The target is a DUF192 domain-containing protein from an Alphaproteobacteria bacterium: MMKLMLPLYLVFAGCGEAADAPQTLPERVVQVGTTQVTAQTADDTDERAKGLMFVKRMPADEGMLFVWPEAEERSFWMRNTFIPLDLLYVSRGKVVSIIEGAKPHDETGLPSGKPADMVLEMNAGWVKAHGIRIGDTVTLK

The starting binder is a nanobody: DVQLQESGGGLVQAGGSLRLSCAASGSLSDFNAVGWWRQAPGKEREFVARITDSGSTKLADSVKGRFTISIDSAENTLALQMNRLKPEDTAVYYCFAFTERHYWGQGTQVTVSS

Predicted starting complex, target first:
Amino acid sequence: MMKLMLPLYLVFAGCGEAADAPQTLPERVVQVGTTQVTAQTADDTDERAKGLMFVKRMPADEGMLFVWPEAEERSFWMRNTFIPLDLLYVSRGKVVSIIEGAKPHDETGLPSGKPADMVLEMNAGWVKAHGIRIGDTVTLK
Amino acid sequence: DVQLQESGGGLVQAGGSLRLSCAASGSLSDFNAVGWWRQAPGKEREFVARITDSGSTKLADSVKGRFTISIDSAENTLALQMNRLKPEDTAVYYCFAFTERHYWGQGTQVTVSS
């Protein structure tokens, strides 16, 4: 009886460091009002801390969803974030606060002002383009 | 849960100085950033100053050259030194700190008389 062993090797990618590169996370479909988007989902401390850092471009219908088990007042910042973003603070399936046009590289905190258990980050201009408002329903598919 | 408590507010003449302090129940070094916002009567809260975990500071344009933000690690306190105060600096000053959660103090009143 012969055991087939697959070779295990670590591939160190080129000159770039993994810490200075965008992350890739599992996607989910998120419904906001009547609009659907595809969002990479960050659901642990390290994934949420990295967020969309080092992303140079993002398709208009894609974003990142940040999730917590409980609603708390949140703050986000734009450290190492190269593209301008709109932020939706969400509590219990409803948009409770919106920040439009968060500026790249700005390490000033962007407080939610209300407890939030999810945040959706989209390209800046997305909120206006789709008429998103406080009180809109947010549903995960 | 983190609690923040401001002190050092009060009434001061224009041109005078005040030093605000903020004590935290947890280590200030554990936050992404700590700092100050203020809210004048009838206005929205506005950013004043912050220090990040890398030691980077930022002050609002309206207070640059007059205010200084610092951390005393040994005392675990955040300070805002406010010099050459103007009546338009009159506000409730809120200490903040954040990681993923955002924490506010209860605020301390600063009143600058002309």

The site consists mostly of two target loops, Glu72 to Arg79 and Asp106 to Pro111, with Arg48 contributed by a helix and Trp68 by a strand. All structures and binding effects here are computed, not measured. Each candidate makes substitutions in the nanobody and is compared with the baseline, the best design so far.

Q: What do p.Asp53Phe and p.Lys58Asn do in CDR2?

A: Together they are predicted to impair binding severely. Asp53 formed a salt bridge with target Arg79, while Lys58 paired with target Asp106 and hydrogen-bonded to target Thr108. The candidate cannot be placed reliably, so the loss of these charge pairs is only a plausible cause.

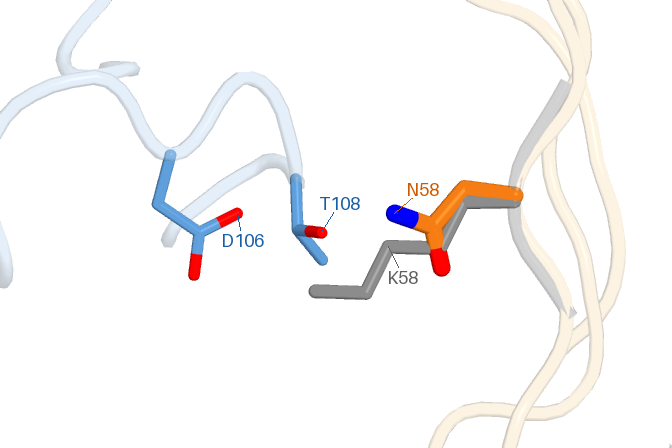
Here p.Lys58Asn is overlaid on the baseline pose, with the old side chain gray, the new one orange, and target Asp106 and Thr108 blue. Here and below, any dashes link polar atoms that lie close in one sampled model; the description keeps to bonds found in a majority of the models.

Q: How does p.Thr52Ser, also in CDR2, fare?

A: It is a much poorer predicted binder. Thr52 rested against target Trp77, whereas serine contacts and hydrogen-bonds to target Glu107. Nearby, binder Arg50 gains contacts and binder Lys58 loses its hydrogen bond. Threonine's extra methyl group may provide packing that the new polar contacts cannot replace.

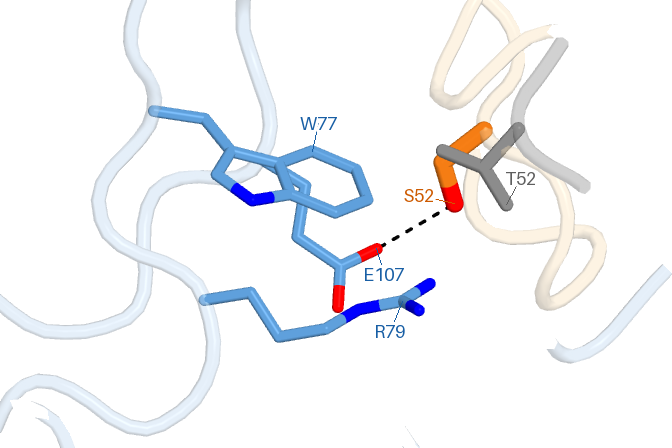
The p.Thr52Ser substitution appears with target Trp77, Arg79 and Glu107.

Q: What about p.Glu100Leu in CDR3?

A: Expect far weaker binding, with no dependable pose. Glu100 made a salt bridge with target Arg48, packed against and hydrogen-bonded to target Trp68, and shared a backbone hydrogen bond with target Ser75. Leucine probably leaves the polar side chains there without a partner.

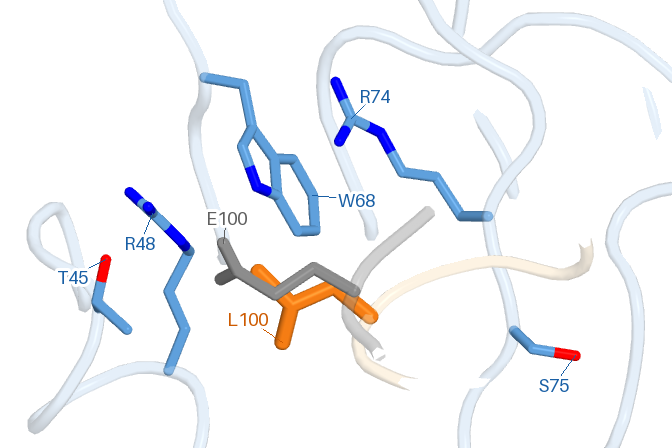
An overlay on the baseline pose shows p.Glu100Leu near target Arg48, Trp68 and Ser75.

Q: What happens when p.Lys58His accompanies p.Phe98Tyr?

A: The pair is computed to be highly unfavorable, and its placement is uncertain. Histidine lacks lysine's reach and dependable charge for target Asp106. In CDR3, tyrosine adds a hydroxyl where Phe98 lay against target Ser75, Trp77 and Gly109. Either change could be responsible.

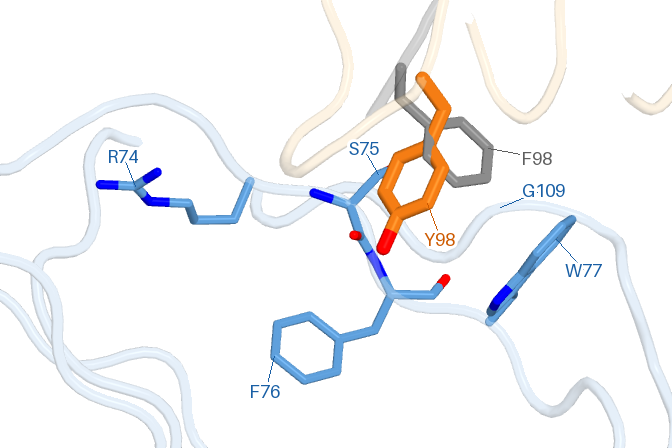
Superimposed on the baseline pose, p.Phe98Tyr faces target Ser75, Trp77 and Gly109.

Q: What does p.Arg50Ser do in CDR2?

A: It is predicted to improve binding and enters the baseline. Arg50 leaned on target Glu107, while serine only grazes target Thr108. Binder Lys58 trades its salt bridge and hydrogen bond for packing against that threonine. The contacts do not explain the gain, though a smaller residue may ease crowding.

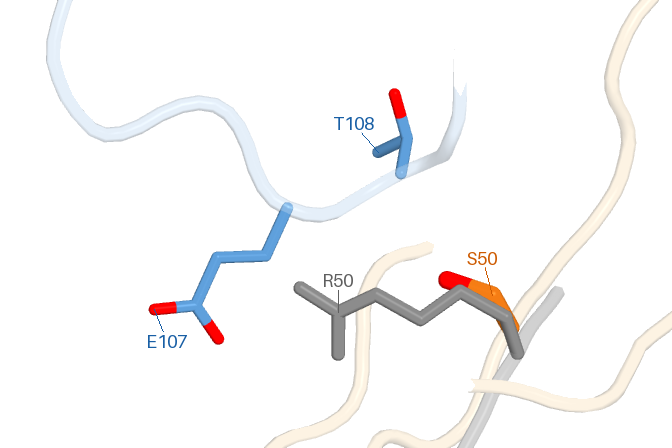
Target Glu107 and Thr108 are drawn beside p.Arg50Ser.

Q: And p.Arg101Tyr in CDR3?

A: Predicted binding is essentially unchanged, so the baseline keeps arginine. Tyrosine still lies against target Glu72 but gives up the salt bridge, and binder His102 loses contact with target Arg74. The charge at position 101 appears dispensable.

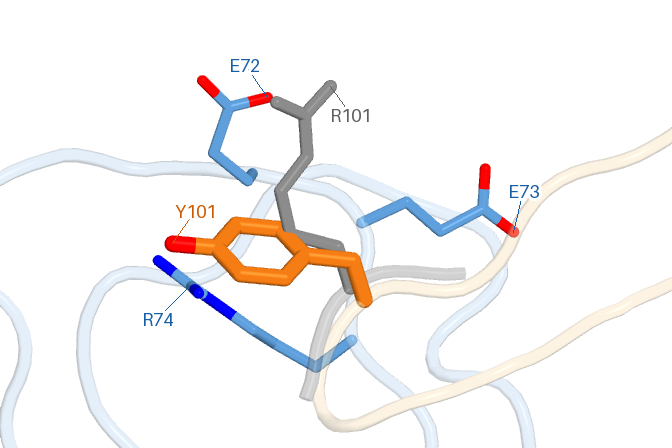
This view shows p.Arg101Tyr with target Glu72, Glu73 and Arg74.

Q: What comes of p.Phe96Tyr, at the start of CDR3?

A: It is computed to be about neutral and is not kept. Phe96 only brushed target Thr108, whereas tyrosine hydrogen-bonds to that residue's backbone. Binder Lys58 also regains its salt bridge with target Asp106. These bonds may merely repay the cost of shedding water.

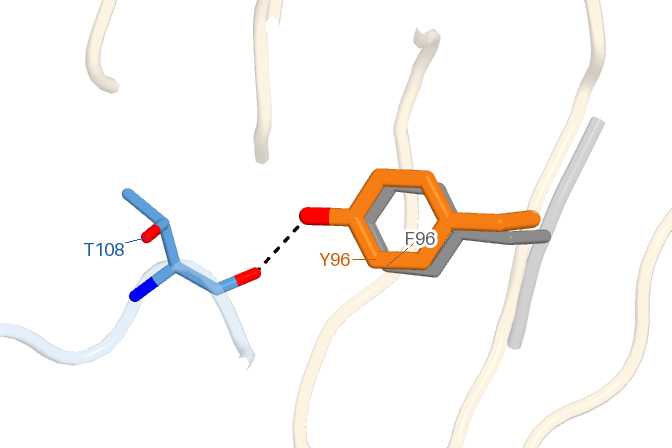
The p.Phe96Tyr substitution sits beside target Thr108.

Q: How do p.Phe98Leu and p.Glu100Asp fare together?

A: The candidate is expected to be a far weaker binder, and no clear pose emerges. Leucine removes the aromatic ring next to target Trp77. Aspartate keeps the charge but is one carbon shorter, so it may fall short of target Arg48 and Trp68.

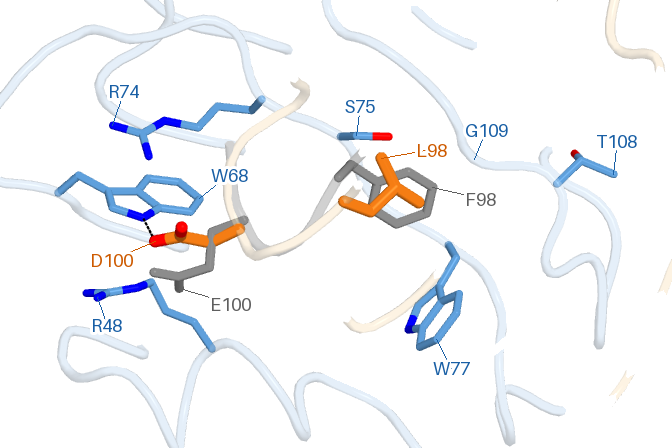
Both p.Phe98Leu and p.Glu100Asp appear with target Arg48, Trp68 and Trp77.

Q: What about p.Asp53Gln with p.Glu100Ser?

A: They are predicted to impair binding greatly. Both replace an acid with a neutral side chain, removing the charged partners of target Arg79 and Arg48, respectively. Polarity alone seems insufficient at one or both positions, although the new contacts cannot be determined.

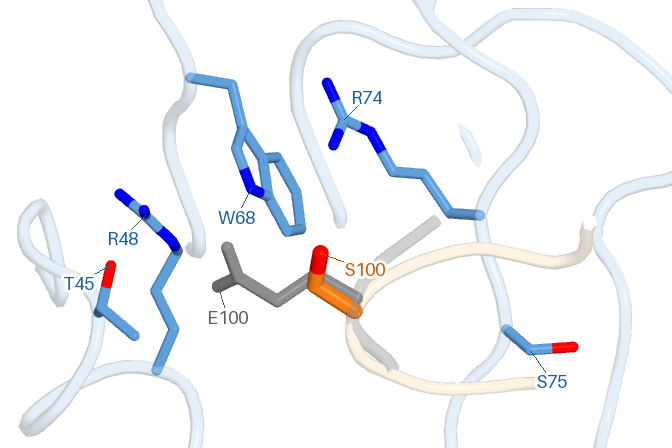
Laid onto the baseline pose, p.Glu100Ser is shown near target Arg48 and Trp68.

Q: What follows from p.Thr52Arg plus p.Glu100Met?

A: This is a far poorer predicted binder, without a trustworthy pose. A long cation replaces the compact threonine beside target Trp77, and methionine offers no charge to target Arg48. Their separate effects are unknown.

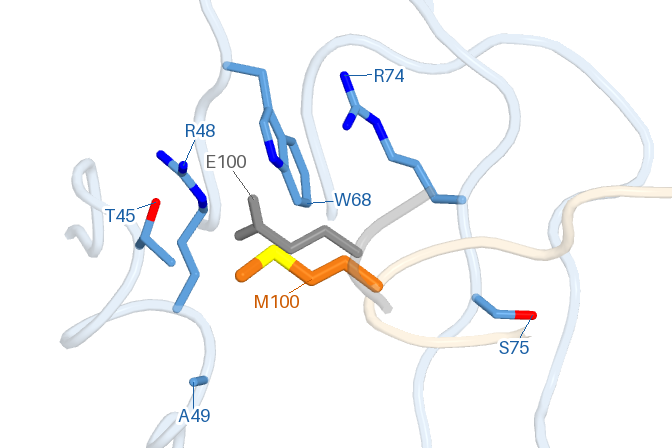
Target Arg48, Trp68 and Ser75 surround p.Glu100Met, overlaid on the baseline pose.

Q: How do p.Asp53Ala and p.Arg101His affect the design?

A: They are computed to be strongly unfavorable. Ala53 loses the salt bridge to target Arg79 and makes no lasting contact, while binder Thr52 slips off target Trp77. His101 swaps a salt bridge for a hydrogen bond with target Glu72. Since position 101 tolerated tyrosine, losing Asp53 is the likelier cause.

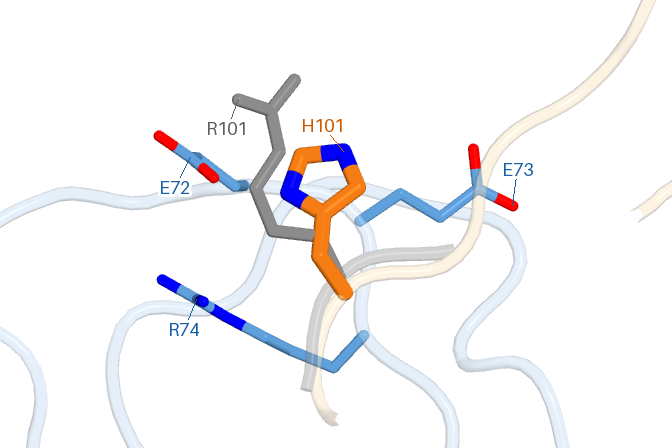
The close-up shows p.Arg101His with target Glu72, Glu73 and Arg74.

Q: What if p.Asp53Tyr is paired with p.Lys58Glu?

A: Much weaker binding is expected, and the arrangement is unresolved. Tyrosine cannot form the salt bridge with target Arg79. Lys58 rested on target Thr108, and a glutamate there may be repelled by nearby target Asp106.

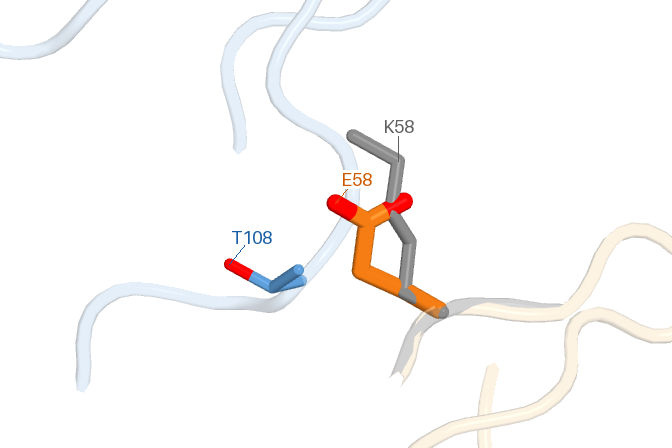
On the baseline pose, p.Lys58Glu is superimposed beside target Thr108.

Q: What does p.His102Lys do in CDR3?

A: It is predicted to impair binding sharply, leaving no reliable pose. His102 touched target Glu73, Arg74, Ser75 and Pro111, hydrogen-bonding to that serine and, backbone to backbone, to that glutamate. A long, charged lysine may fit badly so close to target Arg74.

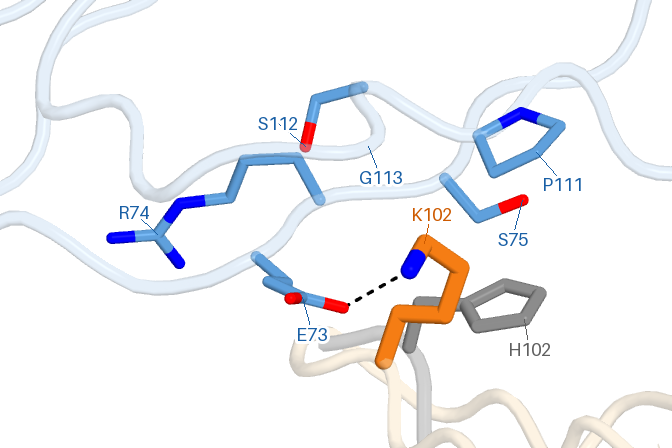
Target Glu73, Arg74, Ser75 and Pro111 frame p.His102Lys.

Q: How about p.Asn32Leu in CDR1 with p.Glu100Gln?

A: The result is a much poorer predicted binder that cannot be positioned with confidence. Asn32 lay against target Trp77, and leucine's effect there is unclear. Glutamine preserves glutamate's shape but not its charge, so the lost pairing with target Arg48 is again a suspect.

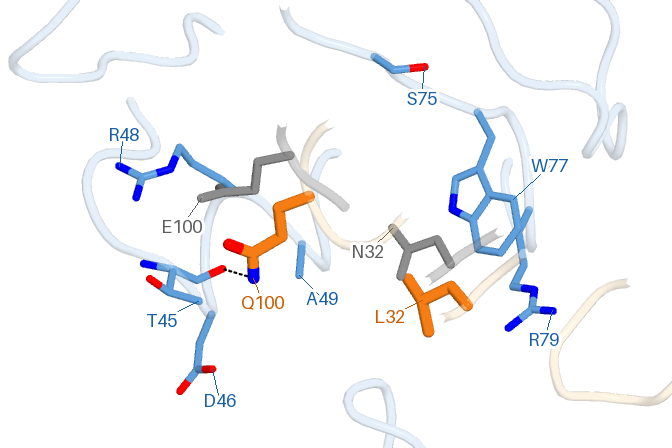
Here p.Asn32Leu and p.Glu100Gln appear with target Arg48, Ser75 and Trp77.

Q: What do p.Asn32Trp and p.Phe98Ala do together?

A: The combination is computed to be very unfavorable. Trp32 keeps the contact with target Trp77 and reaches target Ala49. Ala98, however, only skims target Ser75 and loses target Trp77 and Gly109. Added bulk in CDR1 apparently cannot make up for the missing ring.

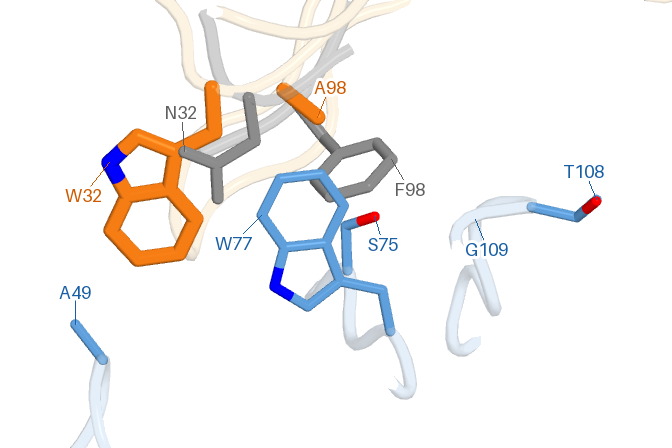
Target Ala49, Ser75, Trp77 and Gly109 accompany p.Asn32Trp and p.Phe98Ala.

Q: What happens with p.Phe96Ile and p.His102Ala?

A: The candidate is expected to be a stronger binder, and both substitutions join the baseline. Ile96 packs against target Pro111, where phenylalanine only brushed target Thr108. Ala102 gives up target Ser75 and Pro111 but retains target Glu73 and Arg74, including the backbone hydrogen bond. Binder Lys58 exchanges packing on target Thr108 for a salt bridge with target Asp106. Histidine's ring seems unnecessary in this setting, though neither substitution can be credited alone.

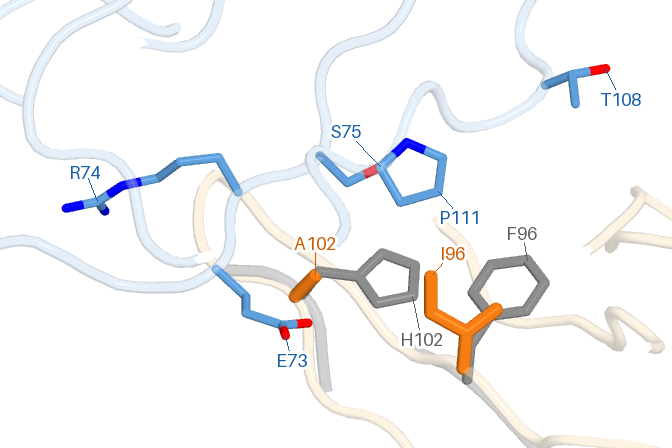
The pair p.Phe96Ile and p.His102Ala is drawn with target Glu73, Arg74, Thr108 and Pro111.

Q: What about p.Phe98Trp with p.Thr99Asn in CDR3?

A: This is a better predicted binder and becomes the baseline. Trp98 keeps the contacts with target Ser75, Trp77 and Gly109 and adds target Phe76. Asn99, like threonine, hardly meets target Ser75, and binder Ile96 loses its packing against target Pro111. The broader ring is a plausible source of the gain, but it is not tested alone.

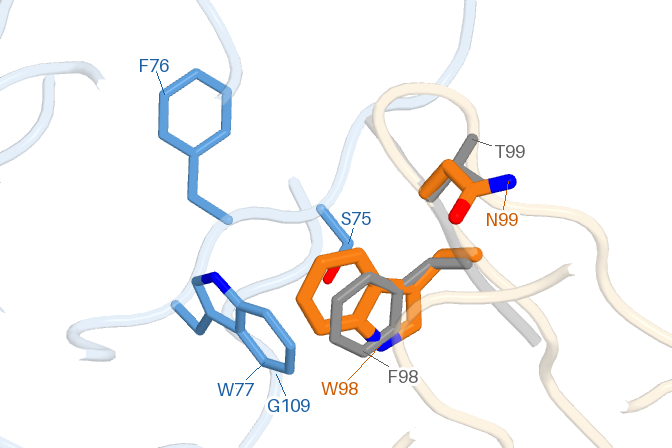
Target Ser75, Phe76, Trp77 and Gly109 are shown with p.Phe98Trp and p.Thr99Asn.

The best design carries p.Arg50Ser, p.Phe96Ile, p.Phe98Trp, p.Thr99Asn and p.His102Ala. It has a confidently modelled interface and is predicted to bind far better than the starting nanobody.

Its sequence is: DVQLQESGGGLVQAGGSLRLSCAASGSLSDFNAVGWWRQAPGKEREFVASITDSGSTKLADSVKGRFTISIDSAENTLALQMNRLKPEDTAVYYCIAWNERAYWGQGTQVTVSS

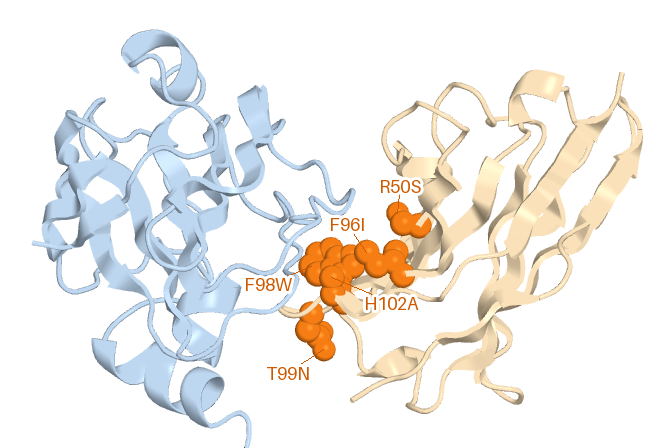
The whole complex shows the target in pale blue and the binder in pale orange, with substituted side chains as orange spheres.

For this target, the predictions favor a large aromatic residue at binder position 98, lying across target Ser75 to Trp77 and Gly109. They also favor two binder acids, Glu100 facing target Arg48 and Trp68, and Asp53 facing target Arg79. Every candidate replacing either is a much poorer predicted binder, although only p.Glu100Leu is tested alone. Binder Thr52 and Asn32 add packing against target Trp77, framework Trp37 and Trp104 cover target Pro111, and framework Phe47 meets target Thr108.

Around this core, the predictions favor serine over arginine at binder position 50, and alanine at 102 together with isoleucine at 96. Position 101 accepts arginine or tyrosine. Lys58 is reasonable to keep, though its salt bridge comes and goes. The predictions argue against removing either acid, shrinking the ring at 98, trimming Thr52 to serine, or putting lysine at 102.